The target was the restriction system protein Mrr-like N-terminal domain-containing protein from Poribacteria bacterium: MSITGKKELEKPILEILADGKEWERMALVVELASRLSLTDAELSEGLGGRHAETISKSKLYRYANRAMEDLQVDGFIENPEHGIWRIKT

The starting binder was a nanobody (VHH): QVQLVESGGGLVQPRGSLRLSCAASGFVSSIIFMSWYRQAPGKEREMVSTILSDDGRTNYSDSVKGRFTISRDNAKNTVYLHMNSLKPEDTAVYYCNAVTLRERPWGQGTQVTVSS

In silico complex, binder last:
């Protein structure tokens, strides 16, 4: 299924972080892809219709980062060190 | 808006058992997961256990694994923390928390005291 925006990622991101553990950014994105059952084709979708040759160029990665920033600003999650995320305690 | 009310705290002897309840009301269908936290005197609040609304998946801190069980009664919109093999270091105020896309409400807390 194609990801249409950052908003739809907020719930699954919160569900991943519900374990209360620290998650490295790429590990979180990989887990998110798994929980969303994304295909290789969907993981290869970049912004603006471009092909994403790596996960870091994918729509998933870009929208996940934007969703995490919004969740942090809204007080749901925290970034205790660069690239590390967890539910706010 | 979601409101949470804890109950079931009290004084218990070491190796005893206790069940905490957290009753949720309001817009309960918006809850993504519910958690128990605890805070002992002079310590930071820490996560104890979590249960996800959609699939019931649970998580536990290492300090309580094997001793505590979280469960949910969907008909009552209530989450329980079943505490067994209690130790003096489990003494704390226990807080219920819920996460929605709009808010993270907290209960008022319930005191658990394990006498040594």
């Amino acid at each position: 299924m194609s990801i249409t925006g950052k908003k739809e990622l907020e719930k699954p991101i919160l569900e991943i972080l519900a374990d209360g553990k620290e998650w490295e950014r790429m590990a979180l994105v990989v887990e998110l892809a798994s929980r969303l059952s994304l295909t290789d084709a969907e993981l290869s979708e970049g912004l603006g219709g471009r092909h994403a040759e790596t996960i870091s160029k994918s729509k998933l990665y870009r929208y996940a980062n934007r969703a995490m920033e919004d969740l942090q600003v809204d007080g749901f999650i925290e970034n205790p060190e660069h690239g590390i995320w967890r539910i706010k305690t | 808006q979601v409101q949470l009310v804890e109950s079931g705290g009290g004084l218990v002897q070491p190796r005893g058992s206790l069940r905490l309840s957290c009753a949720a009301s309001g817009f309960v269908s918006s809850i993504i997961f519910m958690s128990w936290y605890r805070q002992a005197p002079g310590k930071e609040r820490e996560m104890v256990s979590t249960i996800l609304s959609d699939d019931g998946r649970t998580n536990y801190s290492d300090s309580v694994k094997g001793r505590f069980t979280i469960s949910r009664d969907n008909a009552k919109n209530t989450v329980y923390l079943h505490m067994n093999s209690l130790k003096p270091e489990d003494t704390a105020v226990y807080y219920c928390n819920a996460v929605t896309l709009r808010e993270r409400p907290w209960g008022q807390g319930t005191q658990v005291t394990v006498s040594s």

The site combined helical target residues E10, K11, L14, E15, A18 and D19 with loop residues G20, G75, F76, I87, K88 and T89, placing hydrophobic side chains among charged ones. All three CDR loops of the nanobody and part of its framework reached this surface. Numbering runs sequentially along each chain and follows no antibody scheme. All structures and binding effects here were computed, not measured.

## Mutant 1: R104->M

The binder's R104, in CDR3, lay against target F76 and hydrogen-bonded to the backbone of target K88. For predicted binding, R104->M was beneficial, and it was kept. Methionine gave up the hydrogen bond but touched both F76 and I87 on the target, so the added hydrophobic contact probably outweighed the loss.

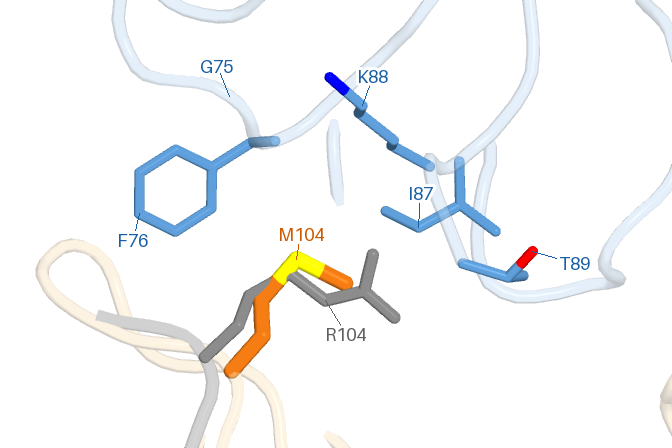
R104->M, with the old side chain in gray, the new one in orange, and target residues including F76, I87 and K88 in blue. The close-ups each come from a single predicted structure, whose polar contacts are dashed; the discussion ignores those that don't recur across predictions.

## Mutant 2: D55->T and R102->E

D55 in CDR2 had no lasting contact with the target, and R102 in CDR3 only grazed target F76. Once both changes were in the sequence, predicted affinity was higher, and both were carried forward. Neither new residue gained a contact, and binder T50 lost its hydrogen bond to the backbone of target A18. The contacts did not explain the gain.

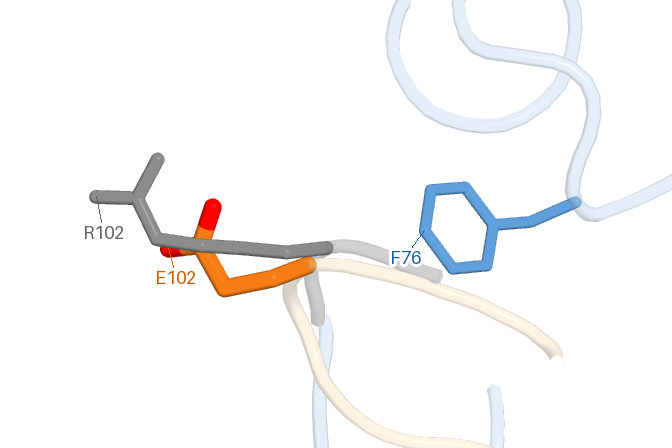
R102->E beside target F76.

## Mutant 3: L52->F and M104->N

L52 in CDR2 rested on target E15, and binder M104 on target F76 and I87. The pair of changes was predicted to be strongly unfavorable for binding and was dropped.

Phenylalanine reached target A18 as well as E15, while asparagine traded target I87 for a hydrogen bond to the K88 backbone. Binder T50 regained its hydrogen bond, but binder F33, T50 and N59 lost their packing against target I87, A18 and D19, respectively. Poorer packing may have outweighed the polar gains.

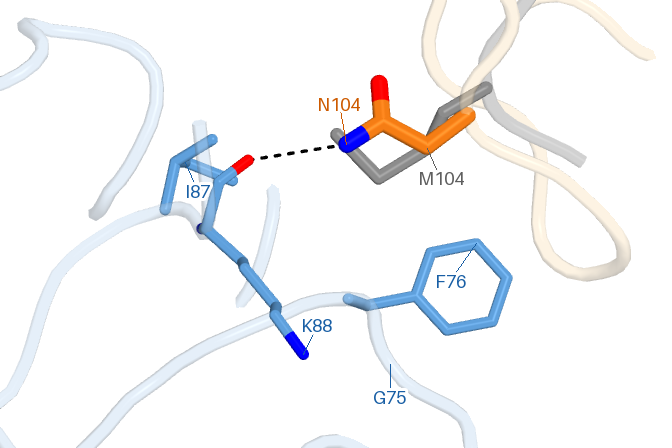
M104->N near target F76, I87 and K88.

## Mutant 4: T50->L and D54->E

In CDR2, T50 touched target A18, while D54 formed a salt bridge with target K11 and sat near the like charge of E15. With both changes in place, the binder was predicted to fall far short of the best design so far. Glutamate kept the same charge pairings. Leucine touched target A18 and D19, but binder N59 lost D19. Crowding by the larger side chains was one possible cause.

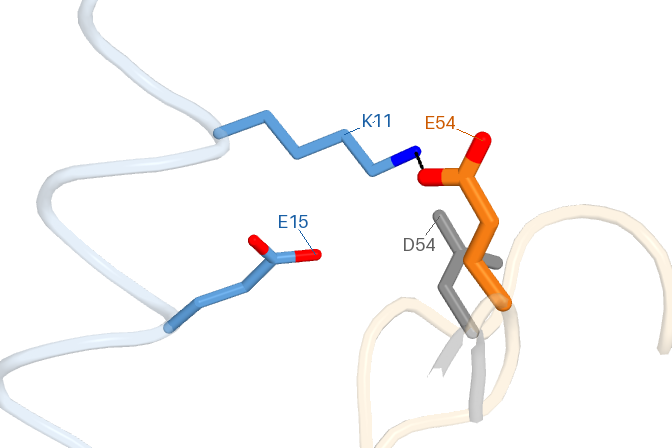
D54->E with target K11 and E15.

## Mutant 5: L52->S

Binder L52, which leaned on target E15, was now changed alone. For modelled binding, L52->S was harmful, so leucine stayed. Serine hydrogen-bonded to the same glutamate, but such a bond competes with water and was probably worth less than leucine's packing.

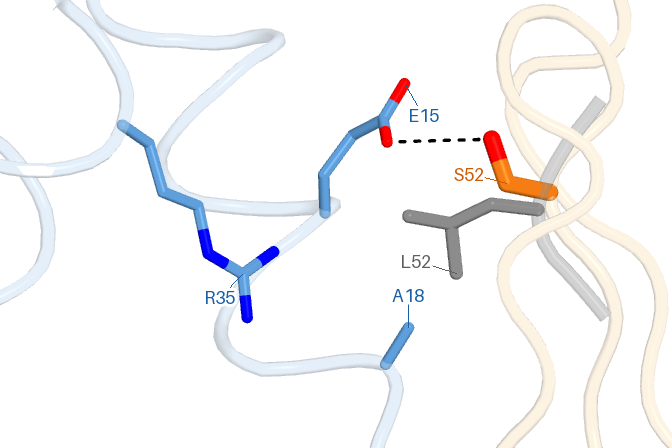
L52->S near target E15, A18 and R35.

## Mutant 6: N59->P

N59 in CDR2 sat against target D19. N59->P was favorable for predicted binding and was retained. Proline kept that contact, and its surroundings shifted: framework M47 met target G20, binder L52 reached target A18, and binder T50 recovered its hydrogen bond to the A18 backbone. Binder M104, however, lost target I87. Proline restricts the backbone and may have settled CDR2 more snugly against the helix.

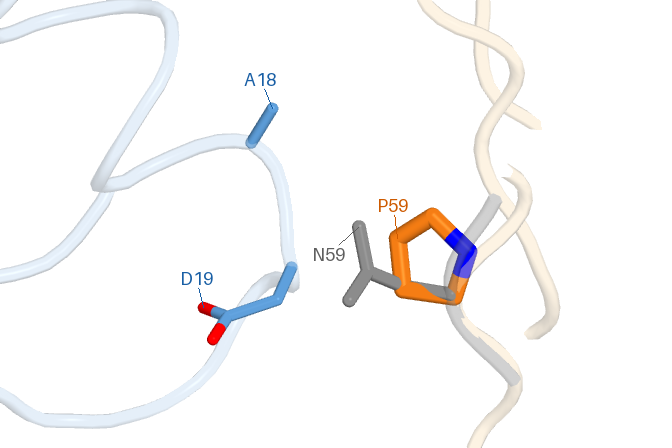
N59->P beside target A18 and D19.

## Mutant 7: L101->Y and E102->L

In CDR3, L101 lay along target E10 and K11, while E102 brushed target F76. With these changes in the sequence, computed affinity was lower, and neither was kept. Tyrosine held target K11 but lost E10, and the new leucine still only brushed F76. The lost contact may have mattered, although the two effects could not be separated.

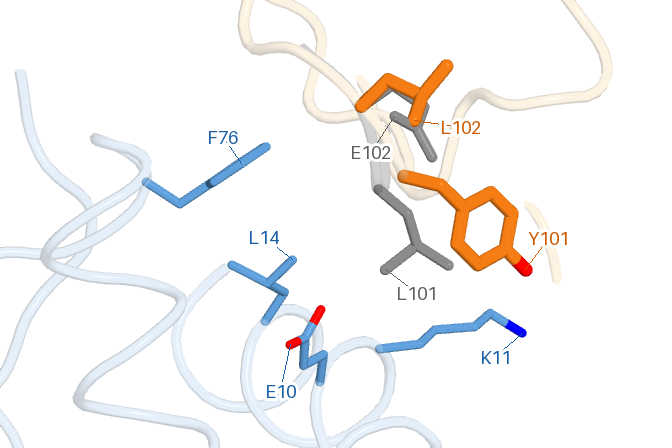
L101->Y and E102->L with target E10, K11, L14 and F76.

## Mutant 8: M34->I and R57->Q

M34 in CDR1 made no stable contact with the target, while R57 in CDR2 stood near another positive charge, target R35. For predicted binding, the pair of changes was beneficial, and both joined the design. Neither new residue held a steady contact, and binder V99 lost target F76. Relief of charge repulsion was a plausible reason for the gain, though an indirect effect of isoleucine could not be excluded.

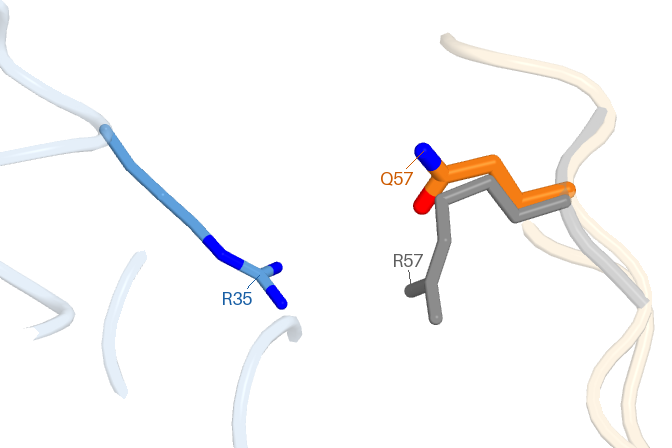
R57->Q near target R35.

## Mutant 9: L52->S

Serine was tried again, now that binder L52 touched both E15 and A18 on the target. L52->S was predicted to be unfavorable for binding and was set aside. This time serine found no lasting partner, which suggested that it was too small to replace leucine against the helix.

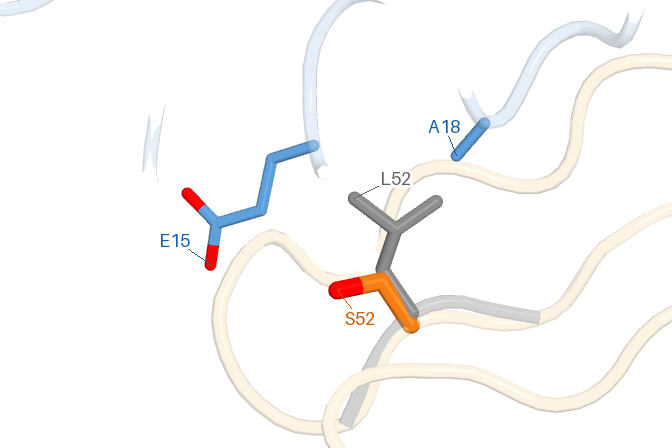
L52->S beside target E15 and A18.

## Mutant 10: F33->Y and S35->D

In CDR1, F33 nestled against target L14, A18 and I87, and S35 just reached target A18. With both changes, the binder was predicted to underperform the best design so far by a wide margin. No reliable pose emerged, so the new contacts were unknown. Placing a hydroxyl and a charge by a hydrophobic patch may have been costly, but neither could be singled out.

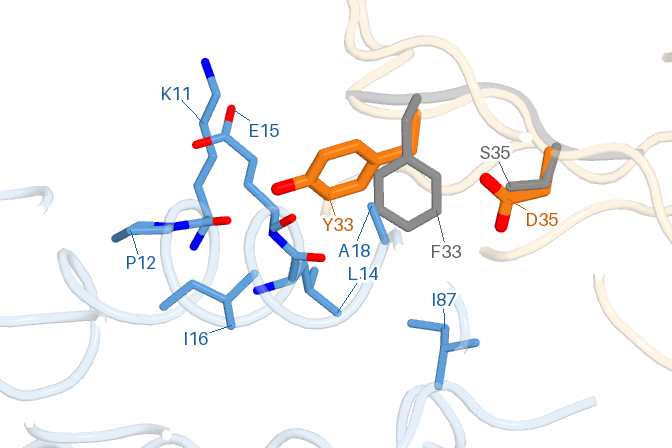
F33->Y and S35->D, laid onto the earlier design's pose, near target L14, A18 and I87.

## Mutant 11: V99->F

V99 in CDR3 touched target L14. For computed binding, V99->F was harmful, and valine remained. The ring reached target L14, F76 and I87, and binder M104 gained target G75, but binder M47 lost target G20. Despite the extra contacts, the bulky ring may have nudged the nanobody out of its preferred fit.

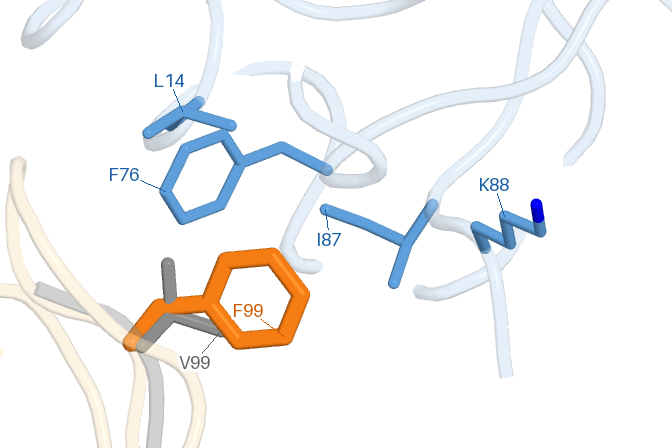
V99->F among target L14, F76, I87 and K88.

## Mutant 12: F33->M and L101->N

Binder F33 covered target L14, A18 and I87, and binder L101 met target E10 and K11. Once both were changed, predicted affinity was much lower, and the mutant was discarded.

Methionine missed target L14, and asparagine merely skimmed target F76. Binder I32 and L52 also lost target E15 and A18, respectively. New contacts from binder V99 to target F76 and from binder M104 to target K88 apparently could not offset this looser hold on the helix.

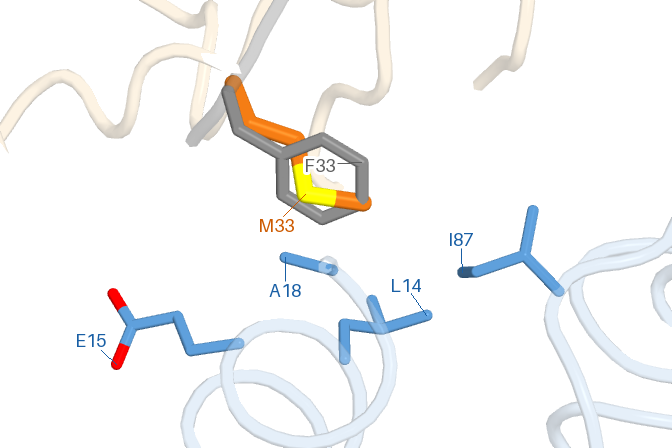
F33->M with target L14, E15, A18 and I87.

## Mutant 13: M104->R

By this stage, binder M104 rested only on target F76. Restoring arginine was roughly neutral for predicted binding, so methionine stayed. Arginine kept F76 and again hydrogen-bonded to the target's K88 backbone. Binder V99 regained target F76, binder M47 lost target G20, and framework K65 approached the like charge of target K21. Methionine's earlier advantage may have faded when it lost target I87.

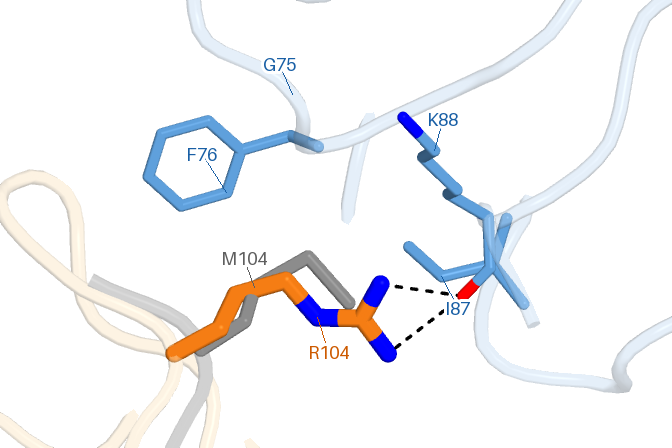
M104->R near target F76, I87 and K88.

## Mutant 14: L101->I and E103->F

In CDR3, L101 contacted target E10 and K11, while E103 had only a glancing contact with target F76. With these changes in place, the binder was predicted to trail the best design so far. Isoleucine kept only target K11, and phenylalanine scarcely engaged F76, although binder V99 regained it. As with tyrosine, losing target E10 suggested that leucine's particular shape mattered, but the second change again clouded the comparison.

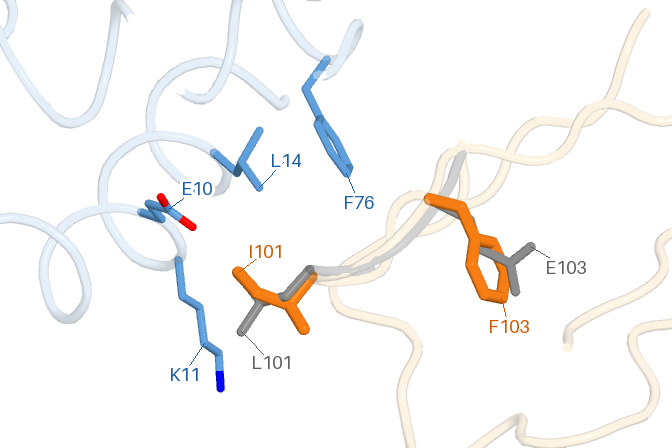
L101->I and E103->F with target E10, K11, L14 and F76.

## Mutant 15: I32->R

I32 in CDR1 lay across target K11 and E15. For predicted binding, I32->R was very harmful, and it was rejected. Arginine still touched target K11, bringing two positive charges together, and no longer touched E15. Binder L101 lost target E10, while binder V99 gained target F76. Repulsion probably compounded the loss of packing.

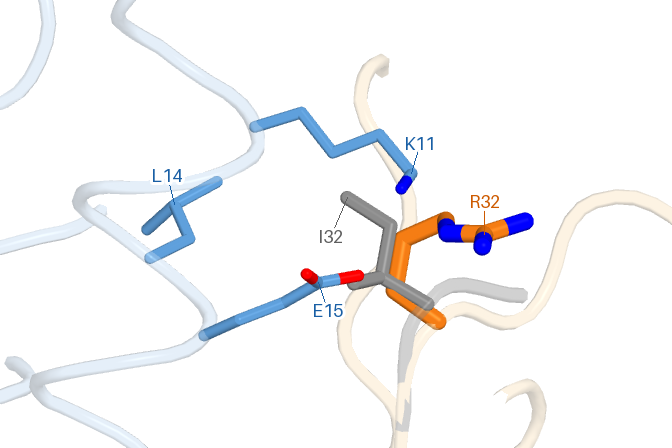
I32->R beside target K11, L14 and E15.

## Mutant 16: L52->P

Binder L52 spanned target E15 and A18. With L52->P in the sequence, expected affinity was lower, so leucine was retained. Proline made no persistent contact, and binder F33 lost target I87. Like serine, proline seemed to lack the reach to cover this part of the helix.

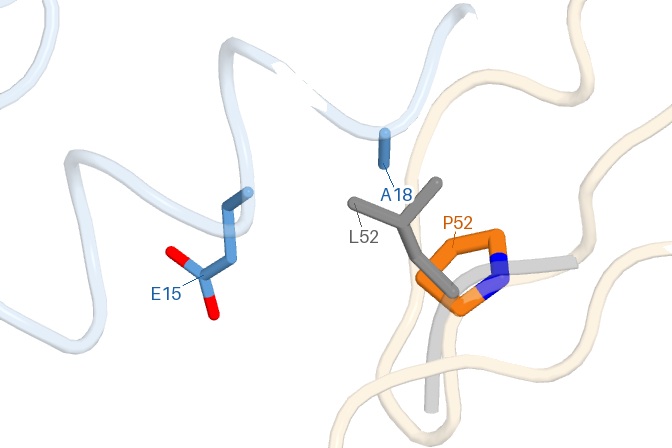
L52->P near target E15 and A18.

## Mutant 17: S35->N

Binder S35 lightly touched target A18. S35->N was unfavorable for modelled binding and was not kept. Asparagine found no stable partner, and binder M47 lost target G20. The position may have had room only for a small side chain, an idea also consistent with the earlier mutant containing aspartate.

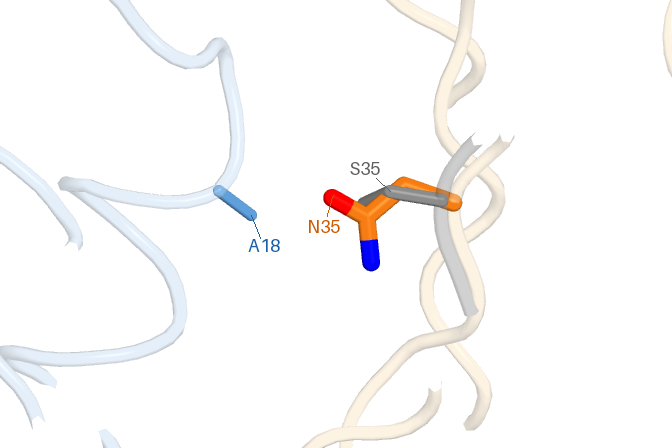
S35->N beside target A18.

## Mutant 18: I32->K

Binder I32 still rested on target K11 and E15. With I32->K in place, the binder was predicted to underperform the best design so far. Lysine kept only target K11, and again binder L101 lost target E10 while binder V99 gained target F76. The shared packing losses probably hurt both mutants, while arginine's close charge contact may have explained its larger penalty.

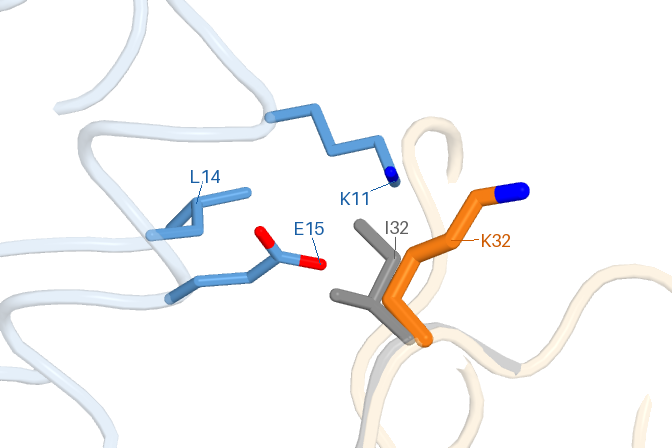
I32->K with target K11, L14 and E15.

## Mutant 19: M104->E

Binder M104 lay against target F76. For predicted binding, M104->E was severely harmful, and methionine stayed. Glutamate kept that contact, binder V99 gained target F76, and binder M47 lost target G20. Those shifts had also accompanied the neutral return to arginine, so they did not explain the drop. A negative charge may have been poorly tolerated near the target's hydrophobic side chains and backbone carbonyls.

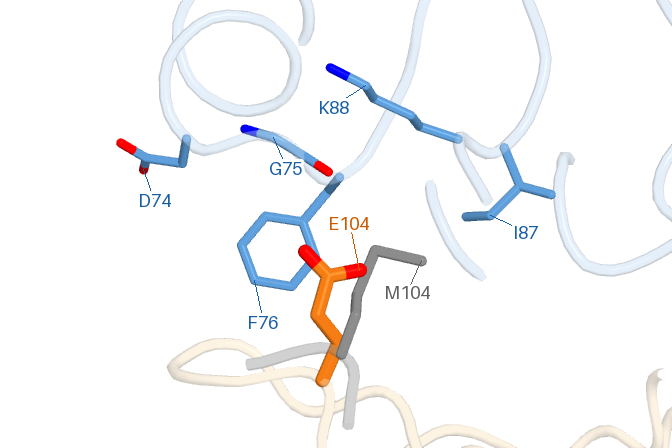
M104->E near target D74, F76, I87 and K88.

## The best design and what the predictions favored

The best design overall was mutant 8: QVQLVESGGGLVQPRGSLRLSCAASGFVSSIIFISWYRQAPGKEREMVSTILSDTGQTPYSDSVKGRFTISRDNAKNTVYLHMNSLKPEDTAVYYCNAVTLEEMPWGQGTQVTVSS

It carried M34->I, D55->T, R57->Q, N59->P, R102->E and R104->M. It was predicted to bind far better than the starting nanobody, and its interface was modelled with confidence.

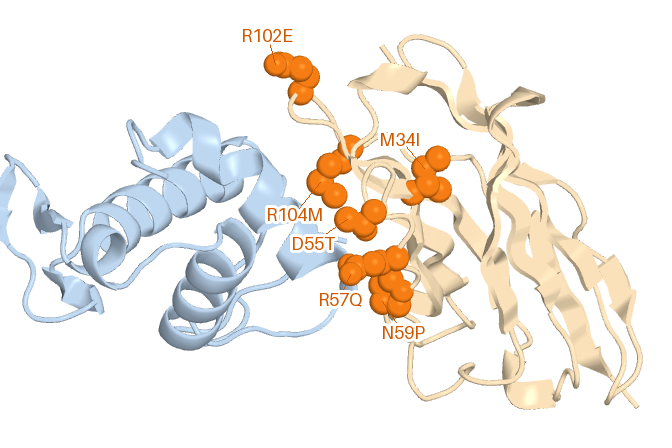
The whole final complex, with the target in pale blue, the binder in pale orange, and side chains that differ from the start as orange spheres.

The predictions favored well-fitted hydrophobic side chains along the target helix, even against its charged residues. Binder I32 covered target K11 and E15, binder L52 covered target E15 and A18, and binder V99 met target L14. Binder F33 lay on target L14, A18 and I87, and binder L101 on target E10 and K11, although these two were changed only in double mutants.

Around this core, the favored binder had proline at 59 against target D19, a small serine at 35, and methionine or arginine at 104 against target F76. It kept the hydrogen bond from T50 to target A18 and the salt bridge from D54 to target K11. Framework M47 met target D19 and G20, and framework Y37 and W106 met target T89. A neutral residue at binder position 57 may also have helped.

The predictions argued against positive charge at binder position 32, glutamate at 104, serine or proline at 52, and extra bulk at 35 or 99. An added hydrogen bond or a larger side chain tended not to pay when it cost existing packing.